# A minibinder for an archaeal DUF3795 protein

## The starting interface

The starting design is an 85-residue helical minibinder that lies against a largely helical face of its target, an archaeal DUF3795 domain-containing protein. All structures and binding outcomes here are computed, not measured.

Target: MKLKYAPCGALCEICRDFKRERCKGCVETKGKPWFLKRFTKFDVCPIYECVTNRKLSKCIDCDEFPCKKFLDWYNPRIGFFRSSLARVGSLFLRKKLGTRKWKKVLIEHEG

Starting binder: GISYEDAKKFLQDLKLKDDDKSRIAIVAYLKKDKKYGKIFKDAFKSSKNPKLKDLKKAMKKYGVNPDDFDDQQLIIFLAVIKEAQ

Backbone model:
């Protein structure tokens, strides 16, 4: 199954690195964003790998969500807690509204 | 504000399948720092559907540099708080 959106709650269309083409996004790269090899020891994002190995479309579809792996995963340049908490909120919003409305709502708040 | 370990344990212990509980956790985190509570209140005072620029204006008013934050995180916080009302 090919994902249409990142499973972690990020939306590339409101991401500065994606819009500036520095990051190609996890959908296209299959979990290999530009920062991964530069700032981490991982070849593939462990969140992306976990969710696709379980044949899920997003982490909130897992009975263990929000799990330790999800909460501990962060971009070290942004600050640990804010990154994981925002992604938790995004996935709960996506579950509540559905994917199409979730995307619309986030883009509308970007302005 | 809330320590990382406290917030992490709270979310894990709840096994949050209830959308309202995720909203409560995020609101509690933001409101523990009185400055952020005032910032979000001010952003929603200016518009029923505030935009990132409205939040950044409120942040600057209260001495918080918006460039210290990822824009996507700020947008998500706005959306979660709006949809919880």

Binder helix 5 makes the broadest contact: Q72 and I75 meet target I14, while I76, F77 and V80 cover the target stretch from L85 to S90. Helix 1 touches target L71, helix 2 touches target F92, and binder residues 49–52 form hydrogen bonds with target H109. Each trial alters the working design, the best so far, and is compared with it.

## Helix 5 and the contacts of helices 1 and 2

Problem 1. Does A7Y+E83W make the binder stickier?

Solution. No, it is predicted to be about equally sticky. Y7 reaches target P66 and L71, while W83 trades target L93 for K101, V105 and a hydrogen bond to H109. The pose shifts and binder K8 loses its salt bridge, perhaps offsetting these additions.

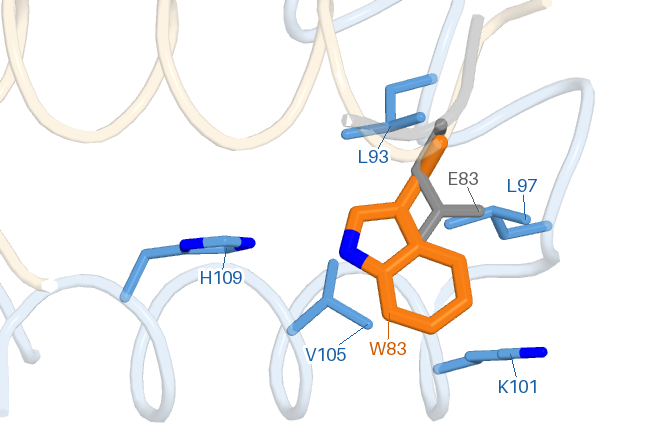
E83W, old side chain gray and new orange, with target L93, L97, K101, V105 and H109 in blue. Here and below, any dashes link polar atoms that lie close in one sampled model; the text follows the consensus of the predictions, so the two can differ.

Problem 2. Is Q12I worth synthesizing for tighter binding?

Solution. Probably not; predicted binding is unchanged. Isoleucine gives up glutamine's contact with target L71, suggesting that this helix 1 contact contributes little.

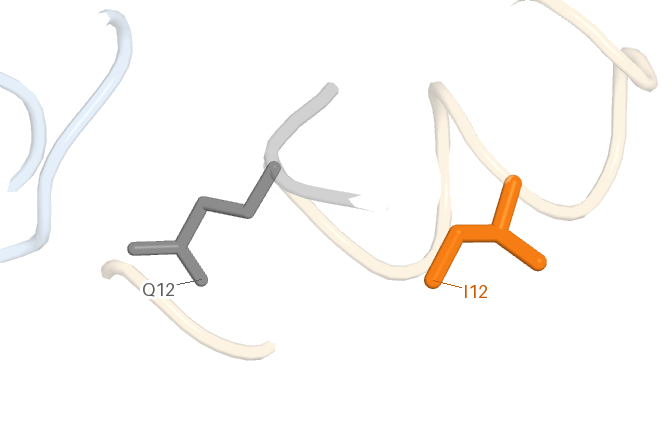
Q12I, with the old binder overlaid on the new pose and no target residue nearby.

Problem 3. Is Q12I+D19P a gain-of-affinity pair?

Solution. No, computed affinity stays level. Here I12 keeps target L71. In helix 2, P19 retains target F92 and adds K95, and binder D20 pairs with target K96, all without evident benefit.

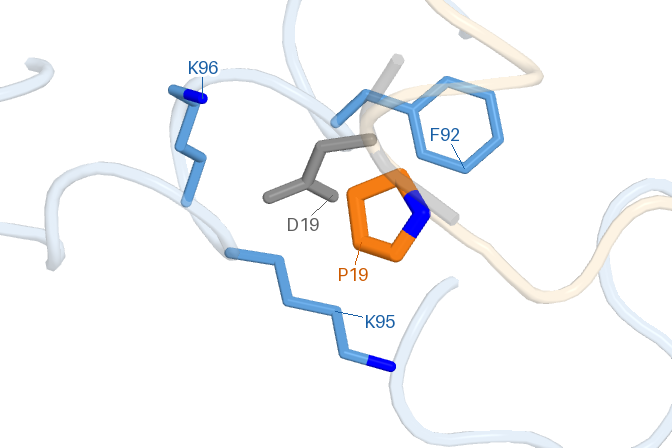
D19P beside target F92, K95 and K96.

Problem 4. Does D19A+D68F make the binder stickier?

Solution. No, modelled binding is about the same. The small A19 only grazes target F92, and loop position 68 finds no lasting partner as either aspartate or phenylalanine.

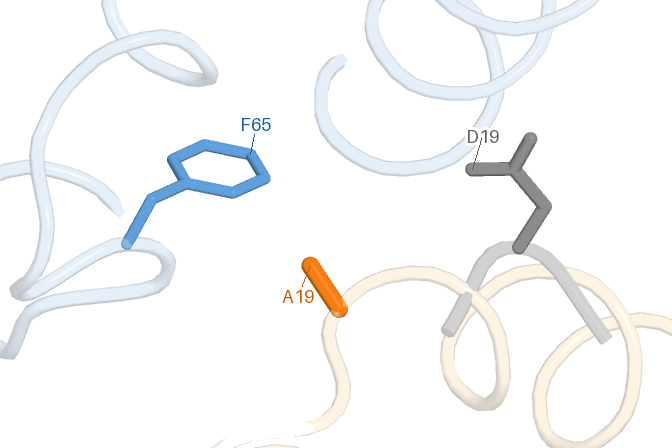
D19A near target F65, with the old binder overlaid on the new pose.

Problem 5. Is Q12S worth making for tighter binding?

Solution. Probably not; the prediction hardly moves. The shorter serine leaves target L71, and one salt bridge replaces another: binder K8 releases target D72 as binder D20 engages target K96.

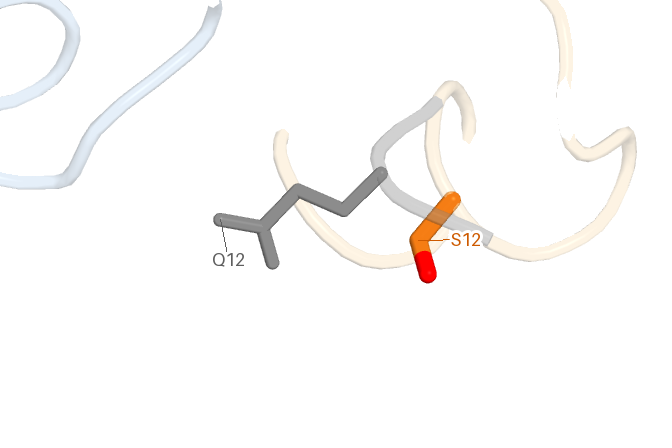
Q12S, with the old binder overlaid on the new pose and no target residue in range.

Problem 6. Is R23L a gain-of-affinity change?

Solution. Yes, predicted affinity improves. Arginine at this helix 2 position has no steady partner, whereas leucine rests against target F92 and L93. A nonpolar side chain probably suits that greasy patch better than a charged one. Binder L11 also gains target L85 and V88. R23L joins the working design.

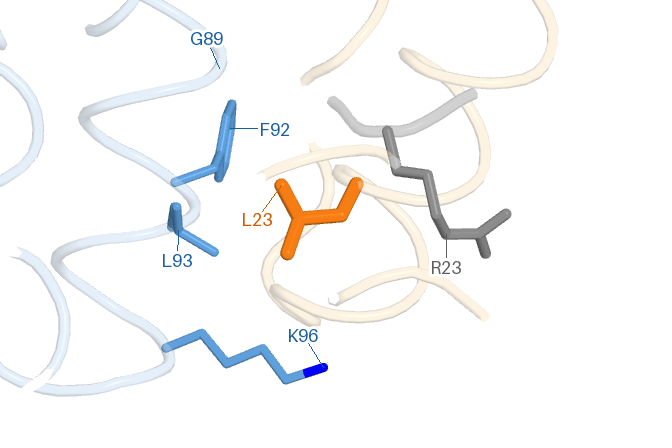
R23L with target G89, F92, L93 and K96.

## Helix 5 and the surrounding contacts

Problem 7. Does I76V make the binder stickier?

Solution. No, it is expected to stick about as well. Valine is one carbon smaller but still reaches target A86, S90 and L106, apparently preserving the nonpolar fit.

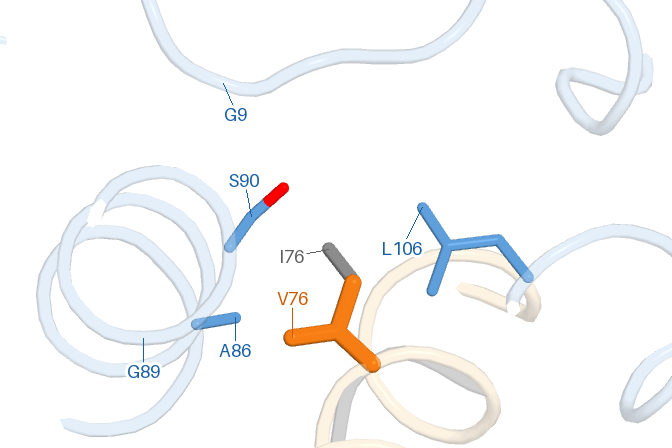
I76V with target A86, S90 and L106.

Problem 8. Is Q12K worth synthesizing for tighter binding?

Solution. Probably not; computed binding looks unchanged. Lysine leans on target L71 as glutamine does, and its charge finds no salt bridge.

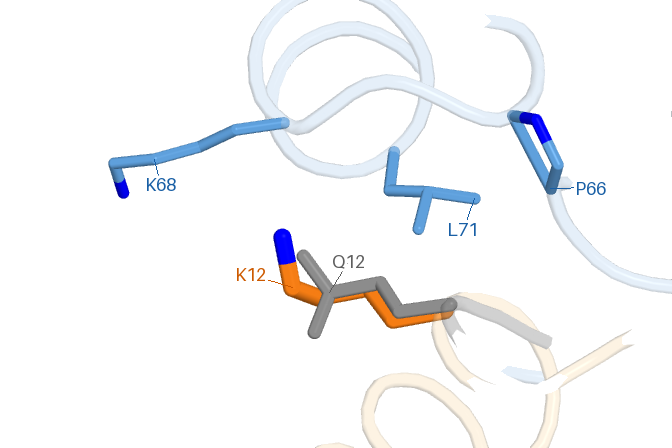
Q12K near target P66, K68 and L71.

Problem 9. Does L23M+Q72V raise affinity?

Solution. No, predicted affinity holds steady. M23, still nonpolar, keeps target F92 and L93 and adds K96. V72 touches target I14 and C15 but cannot make glutamine's hydrogen bond to the target L11 backbone. The changes may each be neutral or may cancel.

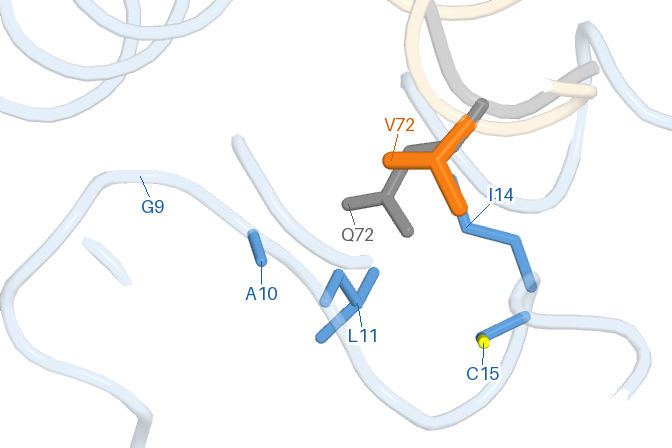
Q72V with target A10, L11, I14 and C15.

Problem 10. Does L78Y make the binder stickier?

Solution. No, it is predicted to be far less sticky. Leucine in helix 5 sits against target H109, which tyrosine only brushes. The larger ring may fit poorly, though the contacts alone do not explain so large a drop.

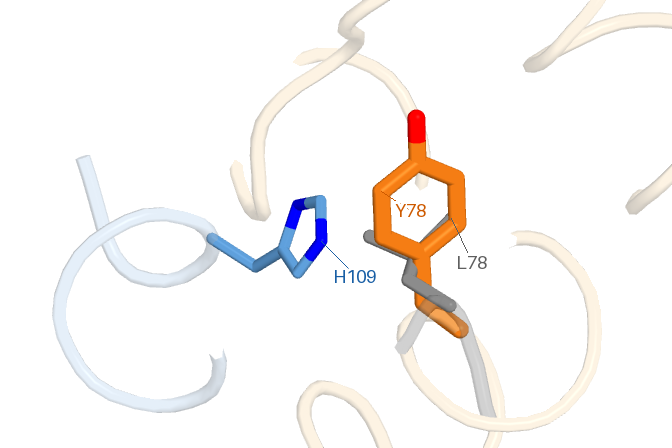
L78Y beside target H109.

## The loops and helix 5

Problem 11. Is K51Y worth making for tighter binding?

Solution. No, it is expected to bind far worse. The loop lysine hydrogen-bonds to the backbone of target E108 and lies against target H109 and G111. The variant cannot be placed reliably, so the cause is uncertain; a rigid ring may suit this site less than a flexible, positive chain.

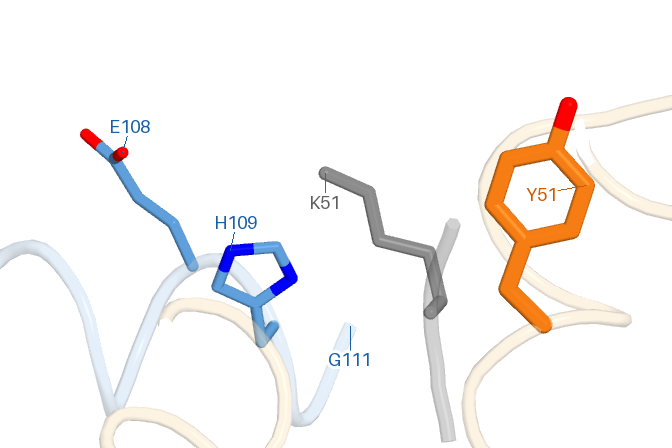
K51Y overlaid on the earlier pose, with target E108, H109 and G111.

Problem 12. Is L16A+Q73D a gain-of-affinity pair?

Solution. Yes, modelled affinity improves. Loop residue 16 gives up only a faint touch on target F92. In helix 5, D73 keeps target A86 and adds a hydrogen bond to the target S83 backbone and a salt bridge with target R87. Charge pairing is a plausible cause, but neither change is tested alone. Both join the working design.

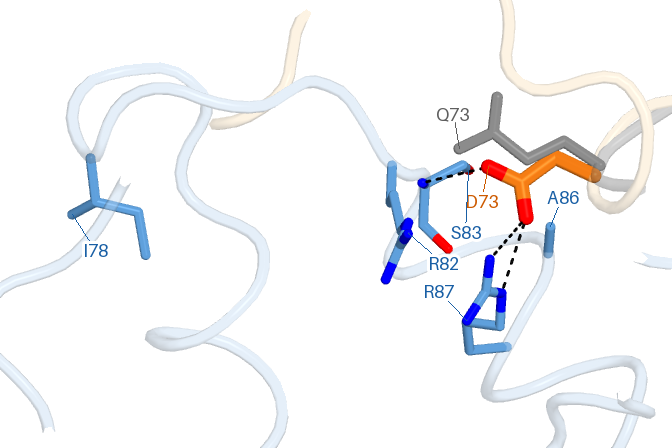
Q73D with target R82, S83, A86 and R87.

Problem 13. Does A79F make the binder stickier?

Solution. No, predicted binding is far weaker. Alanine in helix 5 lightly touches target L93, V105, L106 and H109. Phenylalanine presses on all of them, plus target L97 and W102. The extra contact probably reflects crowding in a space suited to a methyl group.

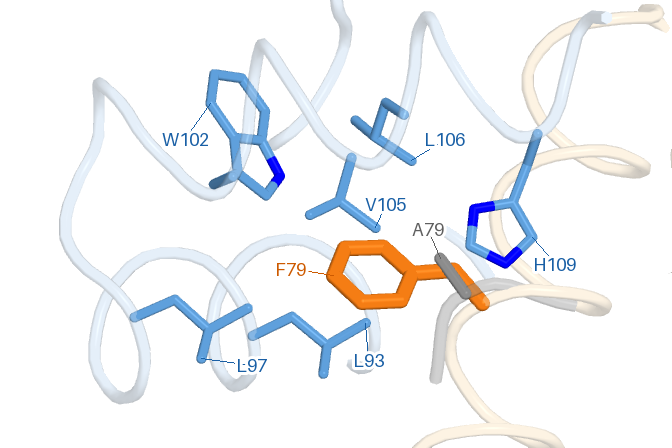
A79F among target L93, L97, W102, V105, L106 and H109.

## Helices 1 and 2 and the start of helix 5

Problem 14. Is Y4F worth synthesizing for tighter binding?

Solution. Probably not; modelled binding is similar. Without its hydroxyl, this helix 1 ring loses a hydrogen bond to the target L71 backbone and slides from target Y74, N75 and P76 to P76 and R77. That bond appears dispensable.

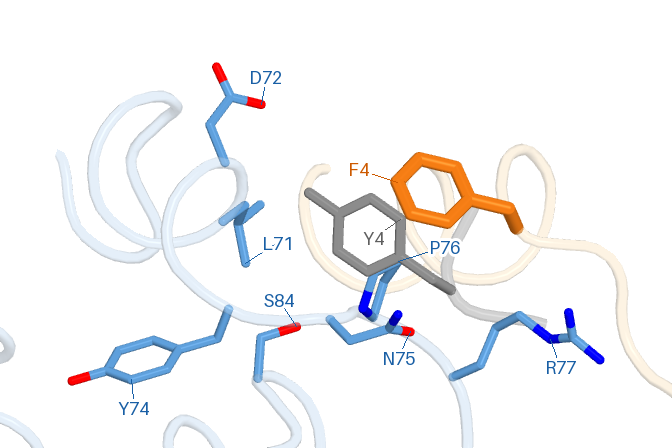
Y4F with target L71, Y74, N75, P76 and R77.

Problem 15. Does L23Y+Q72H raise affinity?

Solution. No, it reduces predicted affinity. Y23 keeps target F92 but loses L93 and K96. H72 retains the backbone hydrogen bond to target L11, with less packing there, and helix 1 contacts rearrange. A poor tyrosine fit is plausible, but the pair's effects cannot be separated.

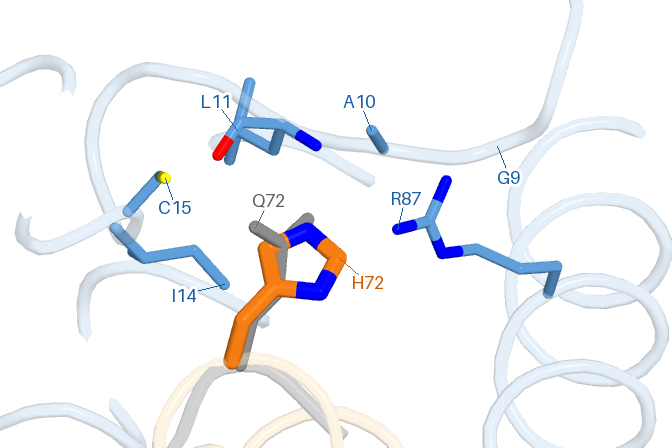
Q72H with target A10, L11 and I14.

Problem 16. Does Q12I make the current working design stickier?

Solution. No, it is again computed to be about equally sticky. Isoleucine takes over glutamine's contact with target L71, consistent with a tolerant position.

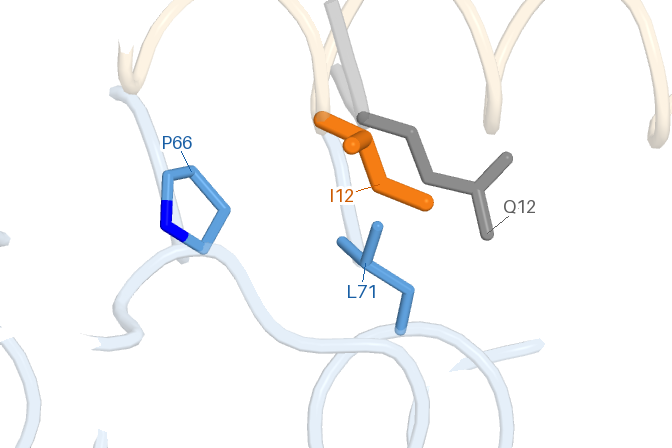
Q12I beside target P66 and L71.

Problem 17. Is Q72P worth making for tighter binding?

Solution. Probably not; predicted binding is unchanged. Proline, often tolerated near a helix's start, keeps only target I14. The hydrogen bond to target L11 disappears, as do the salt bridges from binder D70 and D73 to target R87, cautioning against crediting Trial 12 to charge pairing alone.

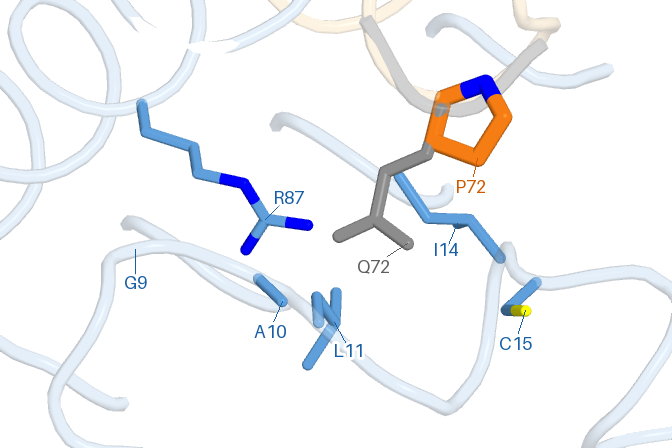
Q72P with target L11, I14 and R87.

Problem 18. Is L23S+I75Q a gain-of-affinity pair?

Solution. No, computed affinity falls. S23 merely skims target F92 and loses L93 and K96. Q75 exchanges packing against target L106 for a hydrogen bond to its backbone. Both put polar groups on nonpolar surfaces, so either could be responsible.

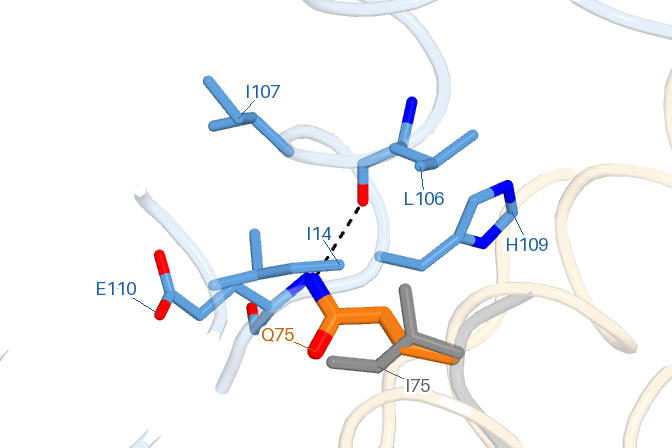
I75Q with target I14, L106, H109 and E110.

## The whole interface

The best design carries L16A+R23L+Q73D and is predicted to bind far better than the start.

Final binder: GISYEDAKKFLQDLKAKDDDKSLIAIVAYLKKDKKYGKIFKDAFKSSKNPKLKDLKKAMKKYGVNPDDFDDQDLIIFLAVIKEAQ

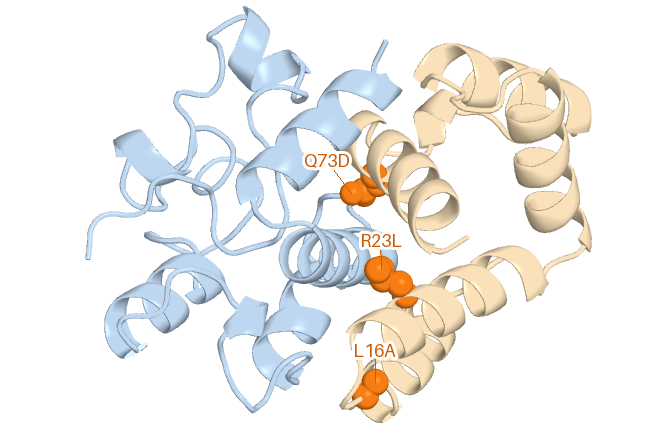
The final complex, target pale blue and binder pale orange, with L16A, R23L and Q73D as orange spheres.

The predictions favor a nonpolar core with polar edges. On the binder, I75, I76, F77 and V80 form the helix 5 contact face, with valine also accepted at 76. Position 23 favors leucine, or possibly methionine, against target F92 and L93. Aspartate at 73, facing target S83 and R87, is favored together with alanine at 16. Near target H109, the predictions favor keeping binder K51, L78 and the small A79.

Binder positions 4, 12, 19 and 72 tolerate some variation without predicted gain. The changes to avoid are aromatic rings at 51, 78 and 79 and, less severely, the pairs L23Y+Q72H and L23S+I75Q.